# Mutations in a minibinder against a Capnocytophaga isomerase

The starting design is a 63-residue helical minibinder modelled against a peptidyl-prolyl cis-trans isomerase from Capnocytophaga canimorsus.

Target: MNTYVDSEHGFKYHYIRQNPEATYTAKFGDIVTYTYGITNLEGKTIYEITPTPLVYYVDKEELFYGLRTALKILKENETARFFFPSEIAFGYHGDKNKIGSNQPIIVEVTVLKIEKEEKSTSENQQ

Starting binder: DMTEKELKKEFKKTLKKLAKKAGLSKKEVKRYLSSFDAAHAASGKRGQRQAIRYLKNMIKELD

Predicted complex (target, then binder):
Amino acid sequence: MNTYVDSEHGFKYHYIRQNPEATYTAKFGDIVTYTYGITNLEGKTIYEITPTPLVYYVDKEELFYGLRTALKILKENETARFFFPSEIAFGYHGDKNKIGSNQPIIVEVTVLKIEKEEKSTSENQQ
Amino acid sequence: DMTEKELKKEFKKTLKKLAKKAGLSKKEVKRYLSSFDAAHAASGKRGQRQAIRYLKNMIKELD
Repeated sequence: MNTYVDSEHGFKYHYIRQNPEATYTAKFGDIVTYTYGITNLEGKTIYEITPTPLVYYVDKEELFYGLRTALKILKENETARFFFPSEIAFGYHGDKNKIGSNQPIIVEVTVLKIEKEEKSTSENQQ
Repeated sequence: DMTEKELKKEFKKTLKKLAKKAGLSKKEVKRYLSSFDAAHAASGKRGQRQAIRYLKNMIKELD
């Protein structure tokens, strides 16, 4: 039995792997290294889990809303499955590839590493 | 600045080189191609550039 969490952002998610020893979630300016994959609601793969890790500079770069939020929920070494309705994913336009108009998706996200922003050397001093 | 089409071409070129050096199977190559599209879905051209950079680093590690 999976324990689902209702977010305040219009989606549900459940953990596949939790890290109870971690307490930190990513904040503005932090650097998150992650992998993810996407299925439809029937579990059919749309995009396989990325073998190449991706890097996200929190709130300094664009990501689709659901994924941006997911990367601020998960702690280091956590994996969860997020159920995104289309309006927090790719909406009416889709991704112009394999995700069509108004398509809800399931996104499995793993956060591999969170690097805290260093204030004296950060890009915030532009 | 490269277009998305040019970035995909660069990724395919880089992946072909990696596949030859690392002996990647057809299944593995297909998975990498899918990951490039996933990277684009996440963050557009920035995701594409990250995917390319990662492959180039893997090739460098094999030299």

Binder helix 2 lies along the target's Y47 to L54 stretch and reaches Y36 and F90, with binder R31 forming a salt bridge to target E48. Helix 3 meets target T52, P53, V55 and E61. All structures and binding changes here are computed predictions, not measurements. Every mutation is in the binder.

## D37E

Binder D37 rests against target Y47. Lengthening it to glutamate leaves predicted affinity about the same. The variant has no reliable pose, and the original is kept.

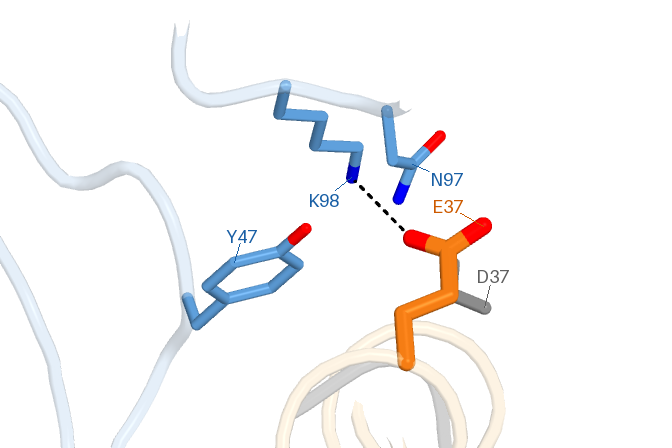
D37E near target Y47, N97 and K98, with the old side chain gray, the new one orange and target residues blue. Only one of the repeated predictions is pictured each time, with dashes for its possible hydrogen bonds; some don't hold up in repeat predictions, and the text doesn't count them.

## A39E, Y54V and M58K

Binder A39 touches target L54, binder Y54 covers target T52 and P53, and M58 has no consistent partner. The combined predicted effect is negative. Without a dependable pose, no one mutation can be blamed.

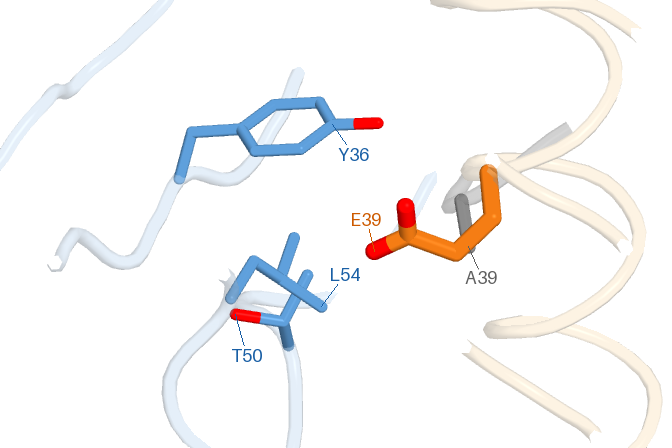
A39E beside target Y36, T50 and L54.

## Y32A and A38M

Binder Y32 lies on target P51 and T52, while binder A38 sits against target Y36 and Y47, its backbone hydrogen-bonded to Y36. This variant is predicted to bind worse. Its placement is uncertain, but losing the ring or crowding the alanine site could be responsible.

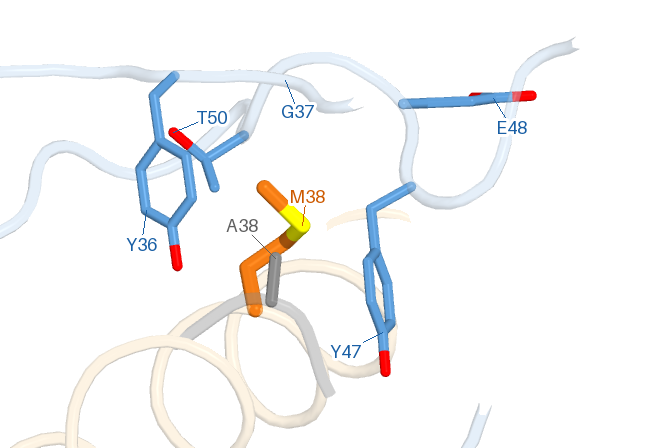
A38M with target Y36, Y47 and T50.

## A38Y

Here only binder A38, between the two target tyrosines, changes. Predicted affinity falls. No clear pose emerges, though the space plausibly cannot take a large ring.

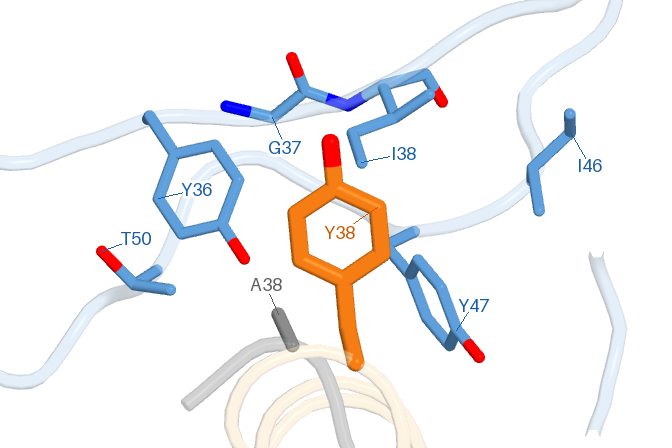
A38Y, overlaid on the earlier pose, near target Y36, I38 and Y47.

## Y32I, A38M and Q50K

These mutations replace the ring on target P51 and T52, the alanine against target Y36, and binder Q50, which hydrogen-bonds to the backbone of target V55. The predicted effect is negative. The pose is unresolved, but this is again a variant that enlarges binder position 38.

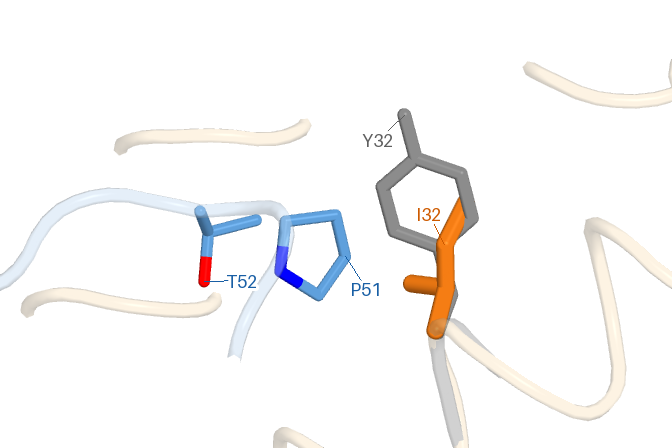
Y32I, overlaid on the earlier pose, beside target P51 and T52.

## A42F and Y54H

Binder A42 touches target Y36 and bonds to it through the backbone, and binder Y54 lies over target T52 and P53. The pair is predicted to bind worse. Phenylalanine may be too bulky, although no trustworthy pose supports this and histidine could contribute.

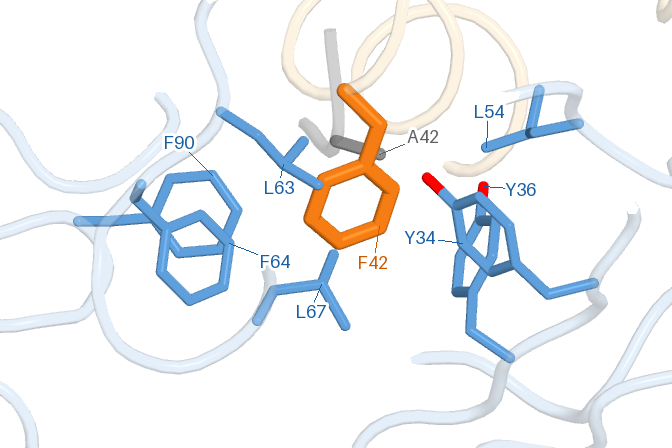
A42F among target Y36, L63, F64 and L67.

## A41D

Binder A41 contacts target F90. Predicted binding is essentially unchanged with aspartate, whose contacts cannot be assigned reliably. The starting sequence remains the best design so far.

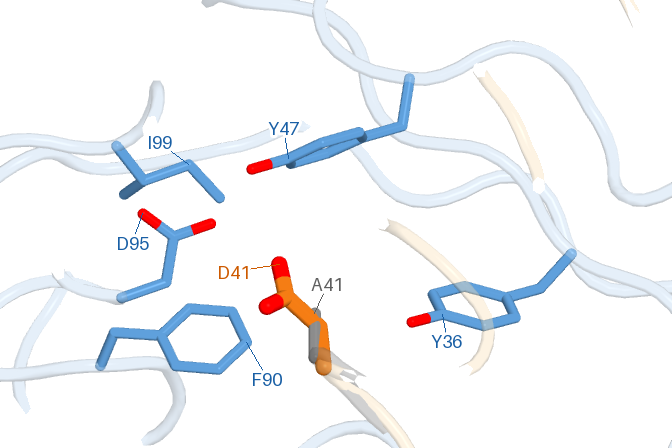
A41D near target F90 and D95.

## S35M, D37E and A39E

Binder S35 touches target T50 and P51, D37 touches target Y47, and A39 touches target L54. With all three replaced, predicted affinity rises sharply, and this becomes the best design so far.

Binder M35 extends to target T52, which binder Y32 leaves. E37 adds a salt bridge to target K98, and E39 hydrogen-bonds to target Y36. Binder A42 trades target Y36 for packing and a backbone hydrogen bond with F64, while A41 gains target D95. Longer side chains probably anchor helix 2 at several points. Since D37E alone was neutral, the credit belongs to the combination.

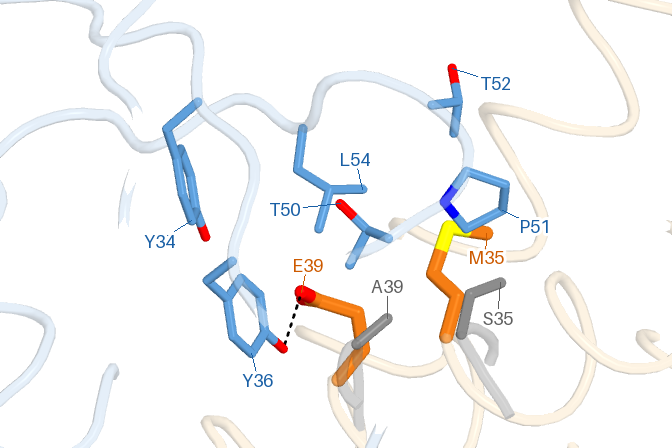
S35M and A39E with target Y36, T50, P51, T52 and L54.

## S34D and E39A

Binder S34 hydrogen-bonds to the backbone of target E48, and E39 to target Y36. The predicted effect is strongly negative. No firm pose results, but alanine cannot make glutamate's side-chain bond, and aspartate may be repelled by target E48.

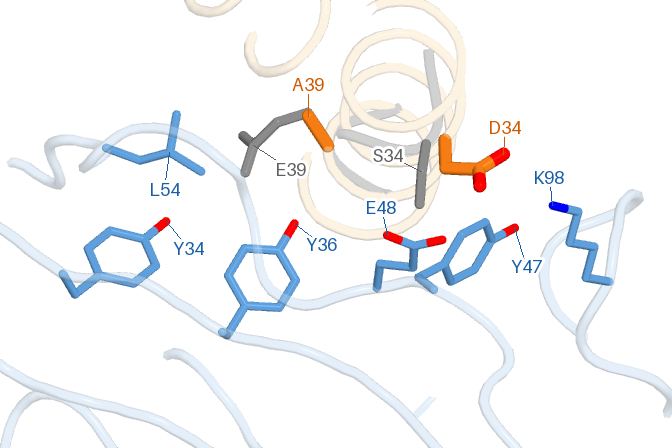
S34D and E39A, overlaid on the earlier pose, with target Y36, E48 and L54.

## A42V and M58K

Binder A42 now sits against target F64, while M58 still lacks a steady contact. This variant is predicted to bind better, and both mutations are carried forward. V42 keeps the backbone bond and nestles among target Y36, L63, F64 and L67, whereas K58 finds no regular partner. Valine filling a hydrophobic pocket is the likelier cause, though it is not tested alone.

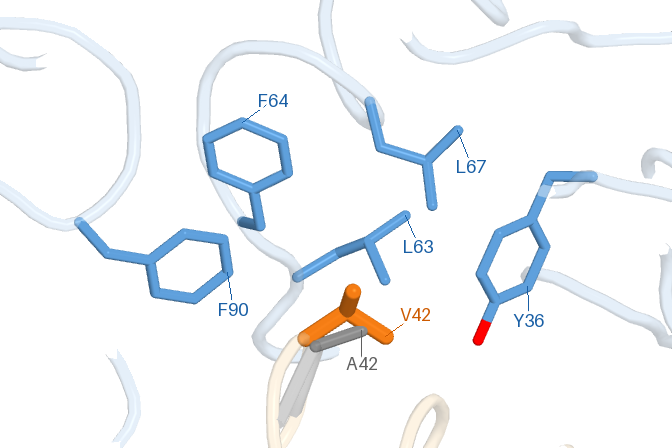
A42V among target Y36, L63, F64 and L67.

## E39A, A41K and R46Y

Binder E39 bonds to target Y36, and A41 touches target F90 and D95. Binder R46 forms a salt bridge with target E61 and a hydrogen bond to the V55 backbone. Predicted affinity falls steeply. The pose is uncertain, but losing two polar anchors is a reasonable explanation.

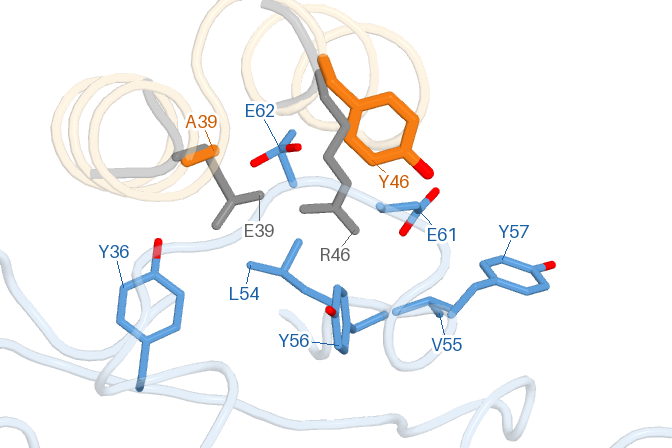
R46Y and E39A, overlaid on the earlier pose, with target Y36, V55 and E61.

## E39Y and R46K

The same two anchors, to target Y36 and to target V55 and E61, become tyrosine and lysine. The variant is predicted to bind much worse and cannot be placed with confidence. Tyrosine may not fit where glutamate does, and lysine keeps the charge but may not span both of arginine's partners.

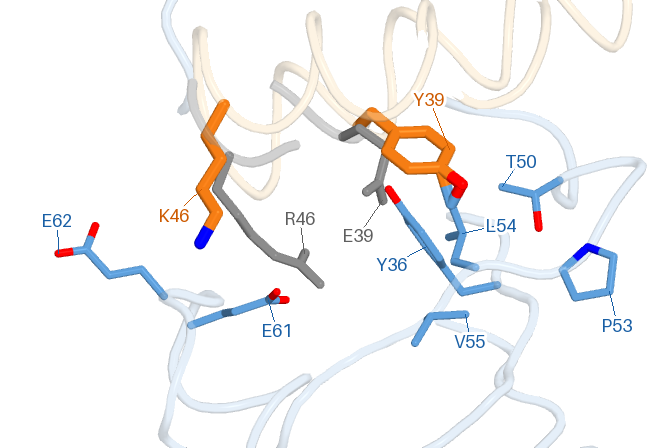
E39Y and R46K with target Y36, V55 and E61.

## E37Y

Binder E37 lies on target Y47 and pairs with target K98. Tyrosine here has a large negative predicted effect. Although no reliable pose is available, the lost charge or the added bulk probably accounts for it.

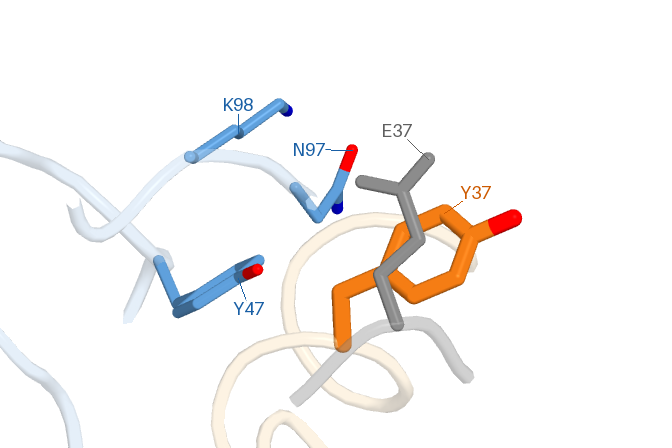
E37Y, overlaid on the earlier pose, near target Y47, N97 and K98.

## R46K, Q50A and Y54F

On helix 3, R46 engages target V55 and E61, Q50 touches target L54 and bonds to the V55 backbone, and binder Y54 touches target T52. Predicted affinity drops substantially, leaving no clear pose. Weaker hydrogen bonding to the exposed edge of the target strand is one possible cause.

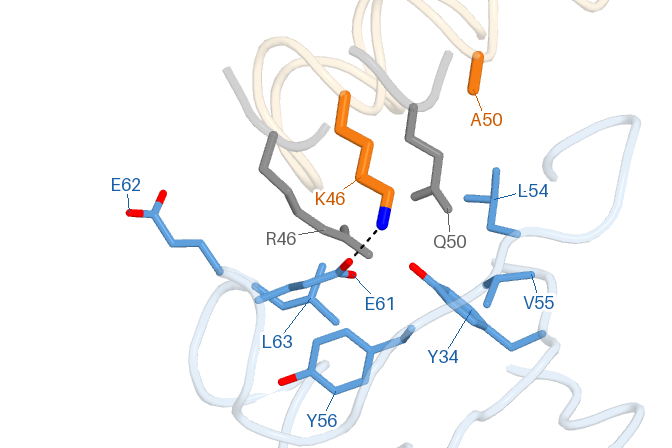
R46K and Q50A beside target L54, V55 and E61.

## E37D and Q48A

Binder E37 bridges to target K98, whereas binder Q48 has no stable target contact. The variant is predicted to bind far worse. D37 still touches target Y47 but loses the salt bridge, and A48 stays out of contact. Aspartate appears too short, so length may matter now in a way it did not in the starting design, although Q48A could contribute.

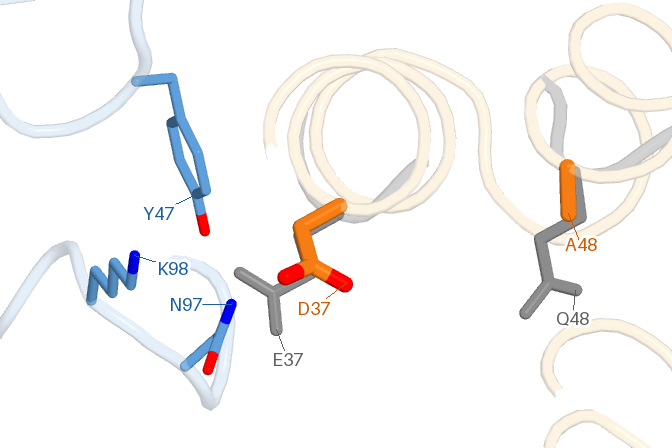
E37D and Q48A, with target Y47, N97 and K98.

## Y54V

Binder Y54 touches only target T52. With valine, the predicted effect is strongly positive, giving a new best design so far. V54 keeps that contact, and binder Q50 gains packing against target V55. The smaller residue may let helix 3 settle closer, but so modest a contact change does not fully explain the gain.

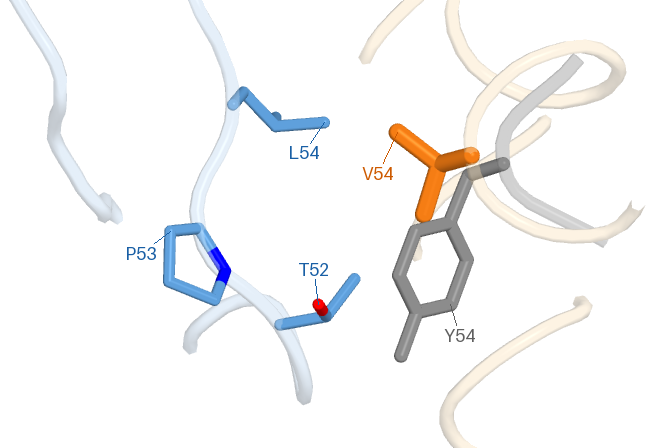
Y54V beside target T52, P53 and L54.

## A38I, Q50N and K58R

Binder A38 sits against target Y36 and Y47, Q50 holds target L54 and V55, and K58 now touches target T52. Predicted affinity falls sharply, so the variant is dropped. Binder I38 adds contacts with target G37 and I38, but E39 loses its backbone bond to target Y36. The shorter N50 only grazes its partners, and R58 leaves target T52. Isoleucine may wedge helix 2 outward, though the three effects cannot be separated.

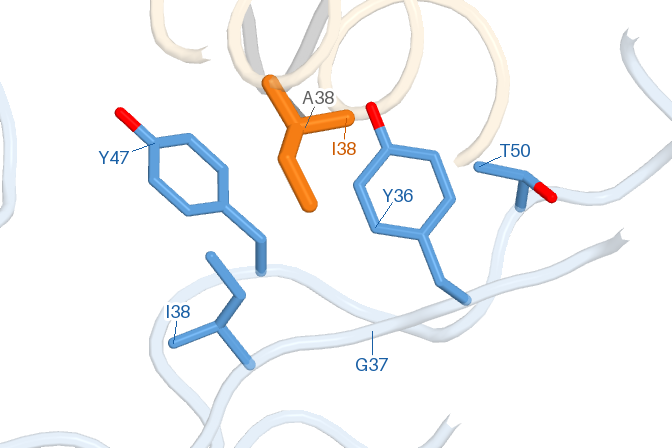
A38I with target Y36, G37, I38 and Y47.

## The final design

The best design overall carries S35M, D37E, A39E, A42V, Y54V and M58K. It has a confidently modelled interface and is predicted to bind far better than the start.

Final binder: DMTEKELKKEFKKTLKKLAKKAGLSKKEVKRYLSMFEAEHAVSGKRGQRQAIRVLKNKIKELD

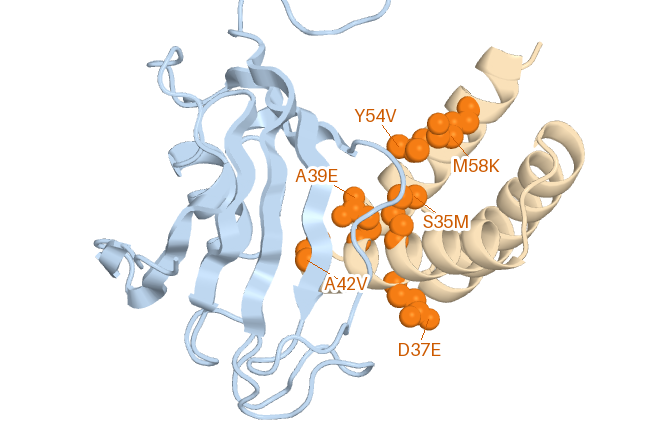
The final complex, with the target pale blue, the binder pale orange and mutated side chains as orange spheres.

## What the target favors

On binder helix 2, the predictions favor methionine at 35 across target T50 to T52, glutamate at 37 reaching target K98 and N97, and glutamate at 39 bonding to target Y36. Position 42 suits a compact hydrophobic residue such as valine, set among target Y36, L63, F64 and L67. The retained R31 and S34 hold target E48.

On helix 3, they favor keeping R46 and Q50 against the target V55 backbone, with R46 also pairing with target E61, and valine at 54 against target T52. Several of these preferences rest on grouped mutations, and context matters: A39E, Y54V and M58K together lower predicted affinity in the starting design, yet all appear in the final one.

The predictions argue against enlarging binder A38, placing tyrosine or the shorter aspartate at 37 once its salt bridge has formed, and replacing the polar anchors at 39, 46 and 50, even with similar residues.